User: Two chains are in play. The target is a translation elongation factor-like protein from Candidatus Peregrinibacteria, possibly only one domain of it: MMQRLIGKVVHYYDRIGVAIIDLKEPLHVGDMVMLKKGDRIMPQRIDSIEIEHASVPAAKAGDIVGVKVDNEVHEGTVVLPG
The binder is a nanobody, and this starting design is the first reference: QVQLVESGGGLVQAGDSLRLSCAASGRTHDLPFMGWFRQALGKEREFVAVIIRIGGETYYTDSVKGRFTISRDNAKNTVYLQMNSLKPEDTAVYYCARIKTMFDSGGVYESDVDYWGQGTQVTVSS

Predicted starting complex, target first:
């Protein structure tokens, strides 16, 4: 069974460690996700979600969100269920 | 700020079973990738098993497949390694590890580990 796709990283702000994610499913603060960057996977807890520079507790499919990530990612990194 | 403490090692005979435990303390709610490595005398430390939080998915090195099972407590602070049908070649110090990243195919490098336990000795005699 294929894993659900939560979203894809469309941009990464390296200086502040923020990934911009195009969501295909809802995302909530406190969620644990898995980031897949090529053939490498790493866990990521969602500690905050920003939409247009404002913090939100949750976001919907179709939102473009900013998320601070623990490790460097790139455009094309996929966000999978944790 | 995670501390890992292994227990359950000992001296056993070939064919016996042992269950290793790894108790985690500190920021234990964030232990997503946990695994075991081992180091036999005079050899490099090698990957044994990993469990990832997603679906409880597990990966094993070839030499232990079918004999060892990695699992975790629902309380989320303890990882286990059930070792069945032990062989003298399994003799090693076993280390619990928190793994920061890995290959999606199950490969884990020693450099992928950010916290190690102190190790527990397993000795398997013939």
């Amino acid at each position: 069974m294929m894993q659900r796709l939560i979203g894809k990283v469309v941009h990464y702000y390296d200086r502040i460690g923020v990934a911009i994610i195009d969501l295909k499913e809802p995302l909530h603060v406190g969620d644990m996700v898995m980031l897949k960057k090529g053939d490498r996977i790493m866990p990521q807890r969602i500690d905050s979600i920003e939409i247009e520079h404002a913090s939100v507790p949750a976001a919907k499919a179709g939102d473009i969100v900013g998320v601070k990530v623990d490790n460097e990612v790139h455009e094309g990194t996929v966000v999978l269920p944790g | 700020q995670v501390q890992l403490v292994e227990s359950g090692g000992g001296l056993v005979q070939a064919g016996d079973s042992l269950r290793l435990s790894c108790a985690a303390s500190g920021r234990t709610h964030d232990l997503p990738f946990m695994g075991w490595f081992r180091q036999a005398l005079g050899k490099e430390r090698e990957f044994v098993a990993v469990i990832i939080r997603i679906g409880g998915e597990t990966y094993y090195t070839d030499s232990v497949k079918g004999r060892f099972t990695i699992s975790r407590d629902n309380a989320k602070n303890t990882v286990y390694l059930q070792m069945n049908s032990l062989k003298p070649e399994d003799t090693a110090v076993y280390y619990c590890a928190r793994i920061k990243t890995m290959f999606d195919s199950g490969g884990v490098y020693e450099s992928d580990v950010d916290y190690w336990g102190q190790g527990t000795q397993v000795t398997v005699s013939s």
Where does the nanobody sit?

Reply: Residues are counted sequentially along each chain, not by an antibody scheme. In the modelled complex, CDR1 and CDR3 cover a largely stranded face of the target. Its Met34, Ile41, Met42 and Pro43 offer a greasy surface, while Lys36, Arg40 and Arg45 bring positive charge and Asp39, in a loop, brings negative. The binder's Phe33 lies on the greasy patch, with Pro32 against Pro43. Its Asp30, Asp104 and Asp112 form salt bridges with Arg45, Lys36 and Arg40 respectively. Structures and outcomes alike are inferred by a prediction model; nothing here is measured.

User: The first candidate combines three substitutions: Ile52Leu in CDR2, and Phe103Val and Asp104Asn in CDR3. Which way does predicted binding move?

Reply: It deteriorates greatly, by prediction, so the reference stays. In the reference, Asp104 pairs with Lys36 and also bonds backbone to backbone with Asp39, Phe103 lies over Asp39 and Arg40, and Ile52 only grazes Met34. The model finds no reliable placement for the variant, so its new contacts can't be read. Asn is neutral and cannot keep the salt bridge, which may contribute, but the three changes are not separated.

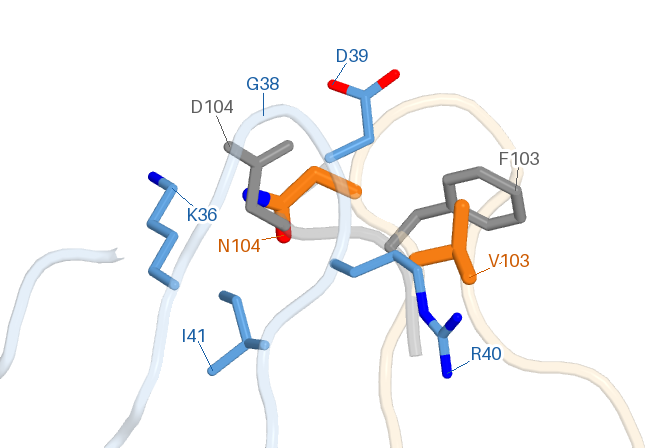
Asp104Asn and Phe103Val beside target residues Lys36, Gly38, Asp39, Arg40 and Ile41, with the old side chain gray, the new one orange and the target blue. Each close-up shows one of several predicted models, with close polar atoms joined by dashes; the text follows the consensus of the predictions, so the two can differ.

User: Next, Arg53Trp in CDR2 with Thr101Gln and Met102Ile in CDR3. Does predicted binding to the target drop?

Reply: Yes, it is predicted to drop a long way, and the reference is kept. Thr101 hydrogen-bonds to the backbone of Ile41, and Met102 both rests on Ile41 and pairs with it backbone to backbone. Arg53 makes only slight contact with Gly82. The variant has no trustworthy pose. Gln is bulkier than Thr and Ile is branched where Met is flexible, so a poorer fit along Ile41 is plausible, though unproven.

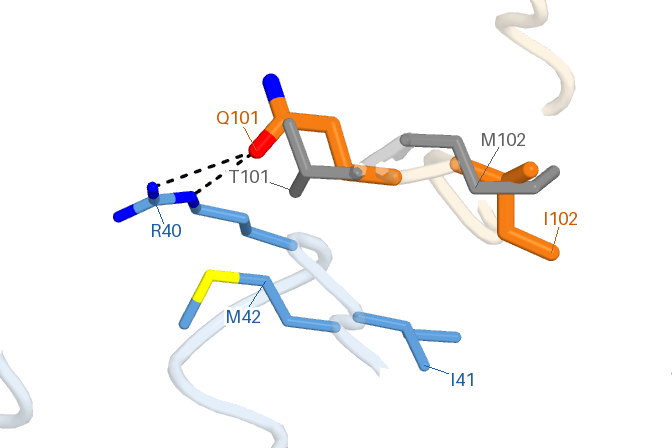
Met102Ile and Thr101Gln beside target residues Arg40, Ile41 and Met42.

User: Now Ile54Thr in CDR2, with Thr101Val and Phe103Met in CDR3. Is the expected effect on affinity positive, negative or null?

Reply: Negative, and large, in the prediction; the reference is unchanged. This time the contacts are visible. Thr54 gains a hydrogen bond to the backbone of Gly82, where Ile54 had no steady partner. Val101 touches Arg40 and Met42 but loses the bond to Ile41, and Met103 has only light contact with Asp39 and Arg40. Val has no hydroxyl to replace that bond, a likely part of the cost that the new one at Gly82 does not offset.

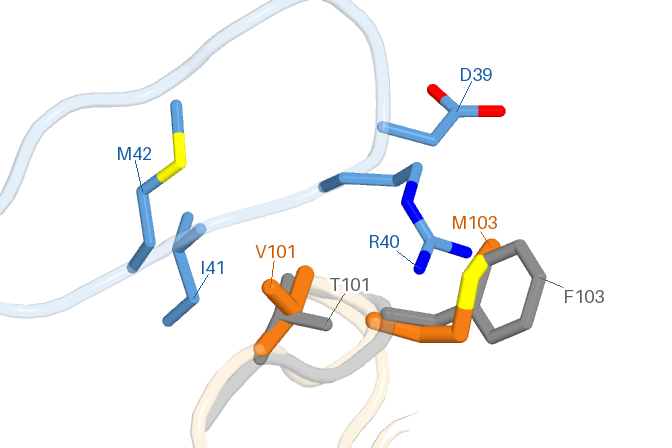
Thr101Val and Phe103Met beside target residues Asp39, Arg40, Ile41 and Met42.

User: Consider a statement: Pro32Leu in CDR1 plus Asp104Met in CDR3 would impair recognition of the target. Is that the prediction?

Reply: True, recognition is predicted to be badly impaired, and neither substitution is carried forward. Yet Leu32 reaches further than Pro32 did, touching Met32, Met34 and Gly82 as well as Pro43. Met104 keeps the backbone pairing with Asp39 and lies against Met2, Lys36 and Ile41, but gives up the salt bridge with Lys36. Losing that charge may matter; the contacts alone don't settle why the fall is so large.

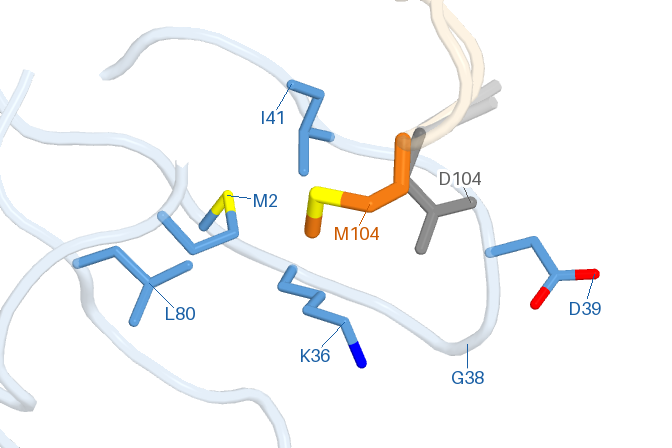
Asp104Met beside target residues Met2, Lys36, Gly38, Asp39, Ile41 and Leu80.

User: Two CDR3 substitutions come next, Thr101Ile and Phe103Leu. Would they be a gain or a loss for predicted binding?

Reply: A loss, and a heavy one by prediction, so the reference still has Thr101 and Phe103. Thr101 holds the backbone of Ile41 through a hydrogen bond, and Phe103 covers Asp39 and Arg40. The variant's placement is too uncertain to show what replaces these. Ile cannot make the side-chain hydrogen bond that Thr does, which may be part of the problem, but Leu103 arrives at the same time.

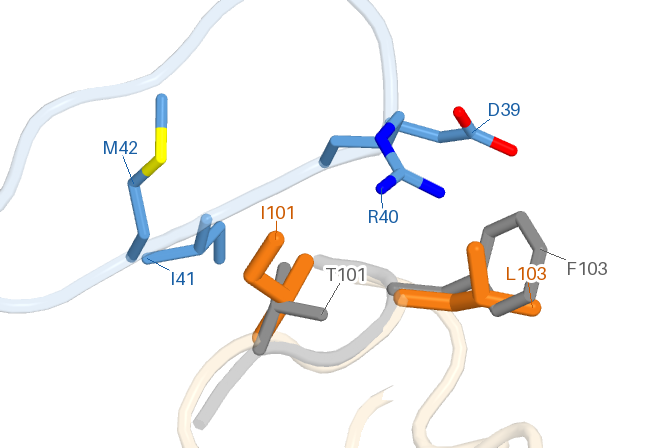
Thr101Ile and Phe103Leu beside target residues Asp39, Arg40, Ile41 and Met42.

User: Take Asp30Lys and Phe33Tyr in CDR1 together with Phe103Tyr in CDR3. In which direction does predicted binding go?

Reply: Downward, steeply, in the model's estimate, and the reference holds. Asp30 forms a salt bridge with the target's Arg45, while Phe33 is buried against Met34, Ile41, Met42 and Pro43. No dependable pose emerges for the variant. Lys30 would put positive charge near positive Arg45, a probable source of repulsion. The two Tyr substitutions cannot be judged separately.

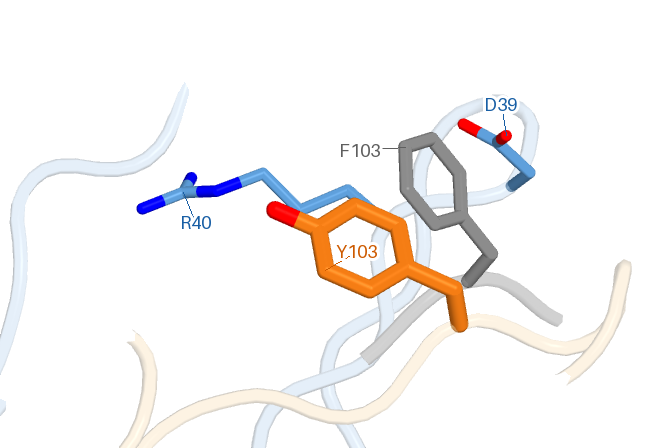
Phe103Tyr beside target residues Asp39 and Arg40.

User: Now Pro32Leu in CDR1, Ile54Gln in CDR2 and Asp104Tyr in CDR3. Does predicted binding drop?

Reply: No, it is predicted to climb, and all three substitutions enter the reference. Leu32 spreads over Met32, Met34, Pro43 and Gly82, where Pro32 met only Pro43. Gln54 makes a faint contact with Gly82. Tyr104 gives up the salt bridge with Lys36, keeps the backbone pairing with Asp39, and lies against Met1, Lys36, Ile41 and Leu80. A large aromatic ring suits that mixed surface, perhaps better than the Met tried earlier alongside Leu32, though Gln54 also differs between the two candidates.

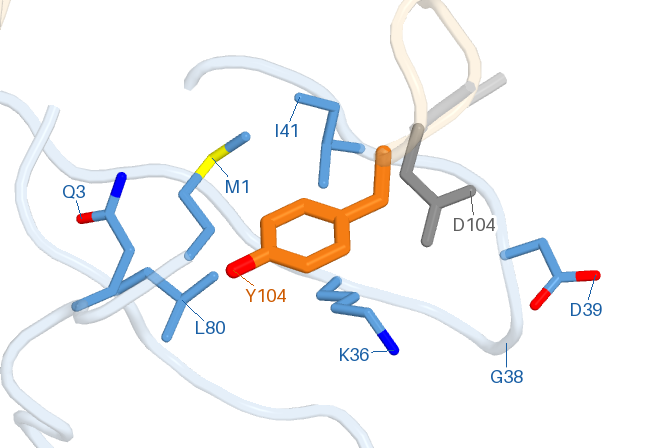
Asp104Tyr beside target residues Met1, Gln3, Lys36, Gly38, Asp39, Ile41 and Leu80.

User: With Leu32, Gln54 and Tyr104 in the reference, try Glu57Leu in CDR2 and Thr101Ile and Asp112Glu in CDR3. Is the predicted effect positive, negative or null?

Reply: Negative, by a wide margin in the prediction; the reference does not move. Glu57 sits against Met1, Thr101 bonds to the backbone of Ile41, and Asp112 forms a salt bridge with Arg40. The variant cannot be placed with confidence. Ile101 again lacks the hydroxyl of Thr, a plausible weakness, while Glu112 keeps its charge on a longer side chain. Which change does the harm is unresolved.

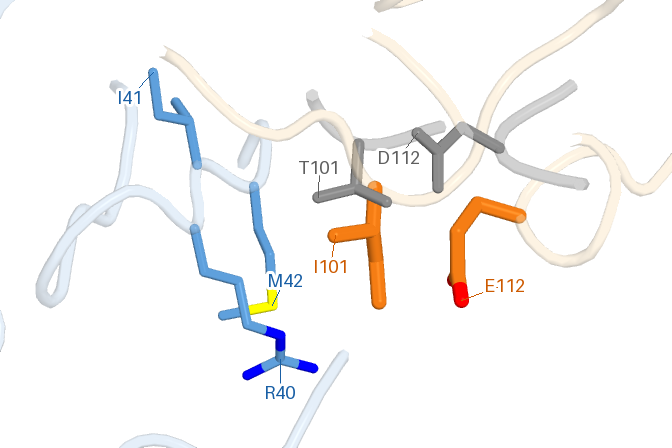
Thr101Ile and Asp112Glu beside target residues Arg40, Ile41 and Met42.

User: A statement again: His29Ser in CDR1, Gln54Ile in CDR2 and Phe103Tyr in CDR3 would impair recognition. Does the prediction agree?

Reply: True, it expects severe impairment, so the reference keeps its residues. The backbone of His29 hydrogen-bonds to the target's Arg45, Gln54 brushes Gly82, and Phe103 covers Asp39 and Arg40. Gln54Ile merely restores the starting residue. With no firm pose for the variant, the contacts give no clear reason for the fall.

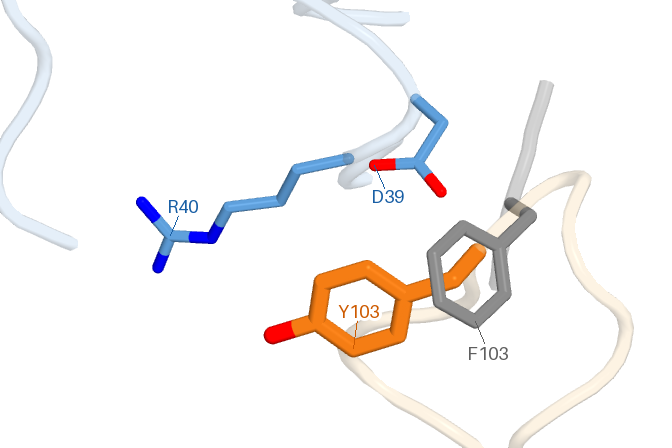
Phe103Tyr beside target residues Asp39 and Arg40.

User: Thr101Ser and Phe103Leu, both in CDR3, come next. A gain or a loss for predicted binding?

Reply: A gain, by prediction, and both substitutions join the reference. Ser101 exchanges the bond to the Ile41 backbone for one to Arg40, and also touches Met42. Leu103 makes lighter contact than Phe103 did, grazing Asp39, Arg40 and Ile41. Elsewhere, the Arg53 side chain now hydrogen-bonds to Gln3 and to the backbone of Pro81, while the backbone bond from His29 to Arg45 and Leu32's contact with Met34 are lost. Small, polar Ser can still hydrogen-bond, which may help; the pair is not split.

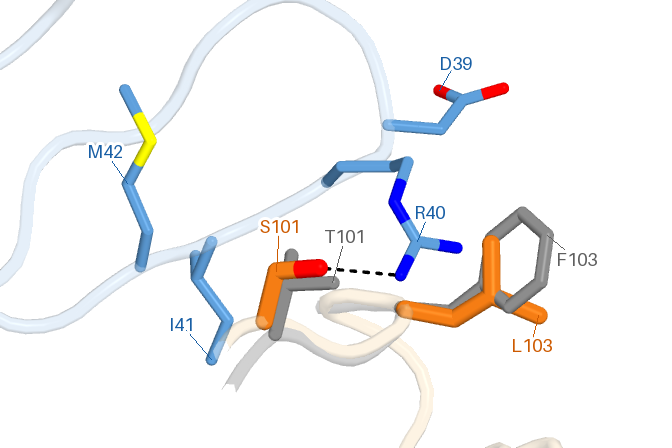
Thr101Ser and Phe103Leu beside target residues Asp39, Arg40, Ile41 and Met42.

User: From this reference, with Ser101 and Leu103, consider Asp30Glu and Phe33Tyr in CDR1 plus Ser101Gly in CDR3. Which way does predicted binding move?

Reply: It falls far, according to the model, and the reference is retained. Asp30 now lies near the target's Asp70, an unfavorable pairing of like charges that Glu would not cure. Phe33 still fills the greasy patch, and Ser101 bonds to Arg40. The variant lacks a credible pose. Gly has no side chain with which to keep the Arg40 bond, a likely but not isolated cost.

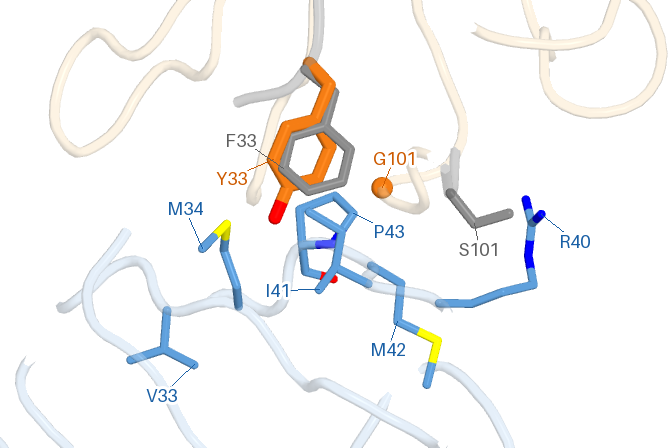
Phe33Tyr and Ser101Gly, laid onto the earlier design's pose, beside target residues Val33, Met34, Arg40, Ile41, Met42 and Pro43.

User: Three CDR3 substitutions: Met102Leu, Tyr109Asn and Asp112Tyr. Does predicted binding drop?

Reply: Yes, the model has it dropping sharply, and none of the three is kept. Met102 rests on Ile41 and pairs with its backbone, Tyr109 lightly touches Arg40, and Asp112 forms a salt bridge with Arg40. The variant's own contacts are not resolved. Tyr112 carries no negative charge to answer Arg40, which probably hurts, though the other two changes may share the blame.

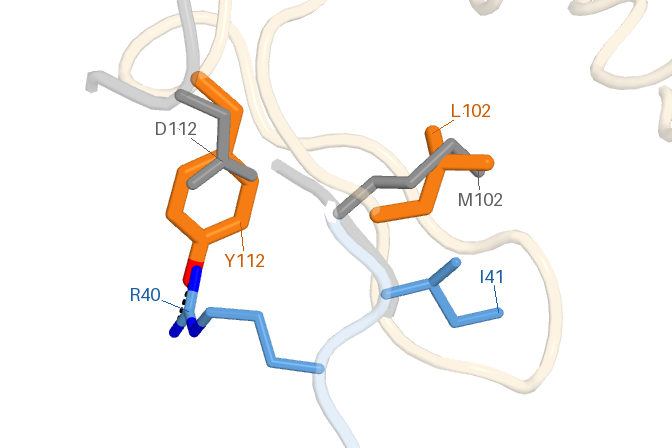
Met102Leu and Asp112Tyr beside target residues Arg40 and Ile41.

User: Now Ile52Trp in CDR2 with Met102Gln and Leu103Lys in CDR3. Positive, negative or null for predicted affinity?

Reply: Negative, and strongly so in the prediction; the reference stands. Ile52 skims Met34 and Ile41, Met102 lies on Ile41, and Leu103 grazes Asp39, Arg40 and Ile41. Again the model settles on no convincing pose. Gln is more polar than Met and so less suited to greasy Ile41, one possible reason among three simultaneous changes.

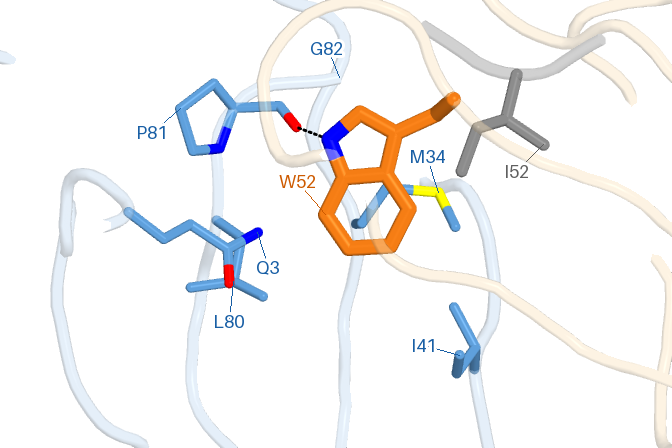
Ile52Trp beside target residues Gln3, Met34, Ile41, Leu80, Pro81 and Gly82.

User: Statement: Phe33Tyr in CDR1 with Arg53Asp in CDR2 would impair recognition. Is that predicted?

Reply: True, recognition is predicted to suffer greatly, and the reference is untouched. Tyr33 keeps Ile41, Met42 and Pro43 but loses Met34. Arg53 had bonded to Gln3 and the Pro81 backbone and lain against Met34 and Gly82; Asp53 has no steady target contact. The shorter side chain probably cannot span that distance. Tyr104 gains Met34 but loses Leu80, and Leu32 loses Gly82.

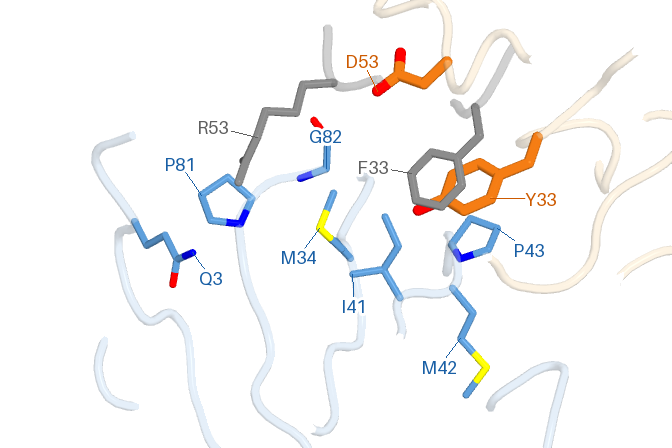
Phe33Tyr and Arg53Asp beside target residues Gln3, Met34, Ile41, Met42, Pro43, Pro81 and Gly82.

User: Next, His29Phe and Leu32Glu in CDR1 with Ile99Val in CDR3. A gain or a loss?

Reply: A loss, again predicted to be large, so Leu32 and its neighbors remain. Leu32 covers Met32, Pro43 and Gly82, whereas Glu32 keeps only Pro43. Phe29 has weaker contact with Arg45 than His29, and Val99 loses a light touch on Pro43. Arg53 also loses both hydrogen bonds and its contact with Met34. A charged Glu is a poor match for a greasy surface, a reasonable partial explanation.

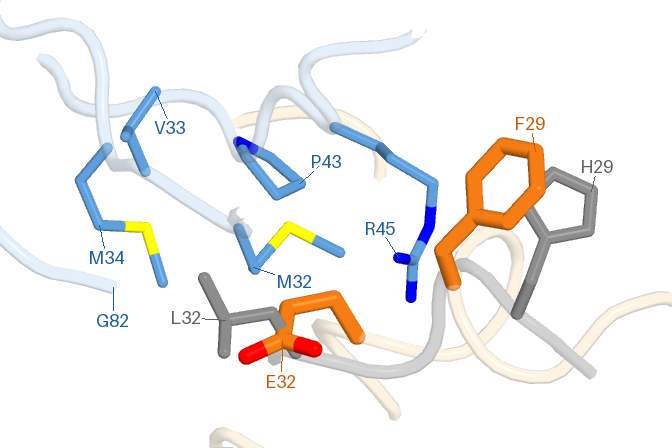
Leu32Glu and His29Phe beside target residues Met32, Val33, Met34, Pro43, Arg45 and Gly82.

User: Met102Asn, Tyr104Ser and Tyr109Leu, all in CDR3: what direction for predicted binding?

Reply: Sharply downward in the model, with the reference unchanged. Tyr104 hydrogen-bonds to Gln3, lies on Lys36, Ile41 and Leu80, and pairs with the Asp39 backbone; Met102 covers Ile41. The variant has no pose worth reading. Ser is far smaller than Tyr and would leave much of that surface uncovered, a likely contributor alongside the polar Asn102.

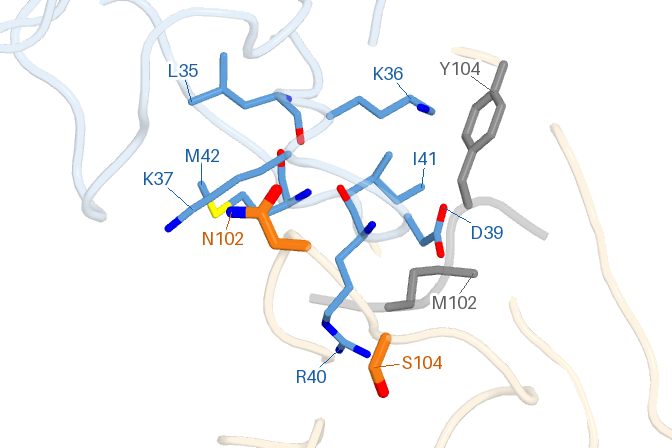
Tyr104Ser and Met102Asn, laid onto the earlier design's pose, beside target residues Leu35, Lys36, Lys37, Asp39, Arg40, Ile41 and Met42.

User: And Tyr104Glu with Asp112Glu, both in CDR3. Does predicted binding drop?

Reply: Yes, it is predicted to drop heavily, and the reference survives. Glu104 gains a salt bridge with Lys36 and keeps the Asp39 backbone pairing, but loses Gln3 and Leu80. Glu112 retains its salt bridge with Arg40, and Leu103 settles more fully on Arg40. So charge pairing at Lys36 does not seem to make up for the lost aromatic ring, although Glu112 may also matter.

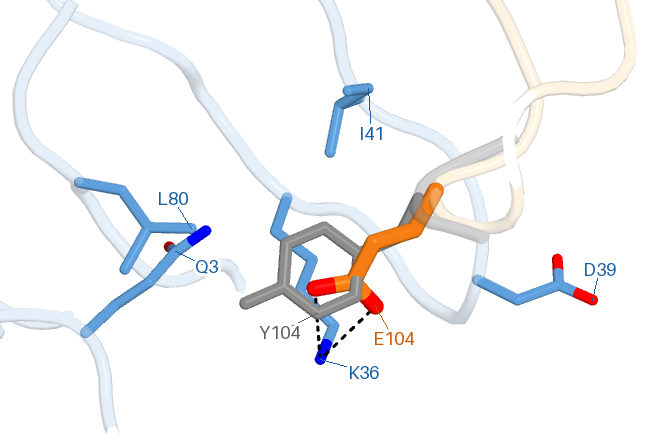
Tyr104Glu beside target residues Gln3, Lys36, Asp39, Ile41 and Leu80.

User: Which design is best overall?

Reply: The reference carrying Pro32Leu, Ile54Gln, Thr101Ser, Phe103Leu and Asp104Tyr. It is predicted to bind better than the starting design, with moderate confidence in its modelled interface; whether it binds in reality is unknown. Its sequence is: QVQLVESGGGLVQAGDSLRLSCAASGRTHDLLFMGWFRQALGKEREFVAVIIRQGGETYYTDSVKGRFTISRDNAKNTVYLQMNSLKPEDTAVYYCARIKSMLYSGGVYESDVDYWGQGTQVTVSS

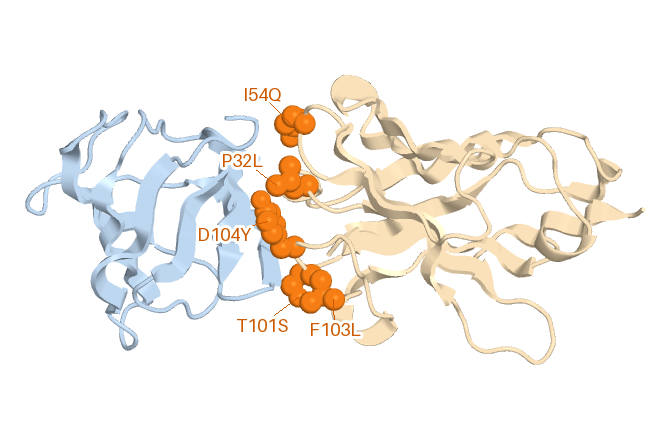
The whole final complex, target pale blue and binder pale orange, with the side chains that differ from the start shown as orange spheres.

User: So what does this target want from a binder?

Reply: The predictions favor greasy side chains over the greasy patch: Phe33 on Met34, Ile41, Met42 and Pro43, Leu32 on Met32 and Pro43, and Met102 on Ile41. Every replacement tried for Phe33 or Met102 sits in a losing candidate, always with company. At 104 they favor Tyr, which combines an aromatic ring with a hydrogen bond to Gln3; Asn, Met, Ser and Glu all appear in losing candidates. At 101 a small hydroxyl side chain, Thr or Ser, looks safest, and at 112 Asp facing Arg40 is worth keeping, since even Glu appears only in losses. Arg53 is best left long and positive, reaching Gln3 and Pro81. Leu103 is favored only beside Ser101; with Ile101, in the earlier background, it loses.

The things to avoid are charge on the greasy patch, positive charge facing Arg45, and trading Tyr104's broad contact for a lone salt bridge. Most substitutions were tried in groups, so these are leanings for single positions, not proofs. Asp30, close to the target's Asp70, remains an open question: Lys and Glu both fall in losing candidates, and neither was tested alone.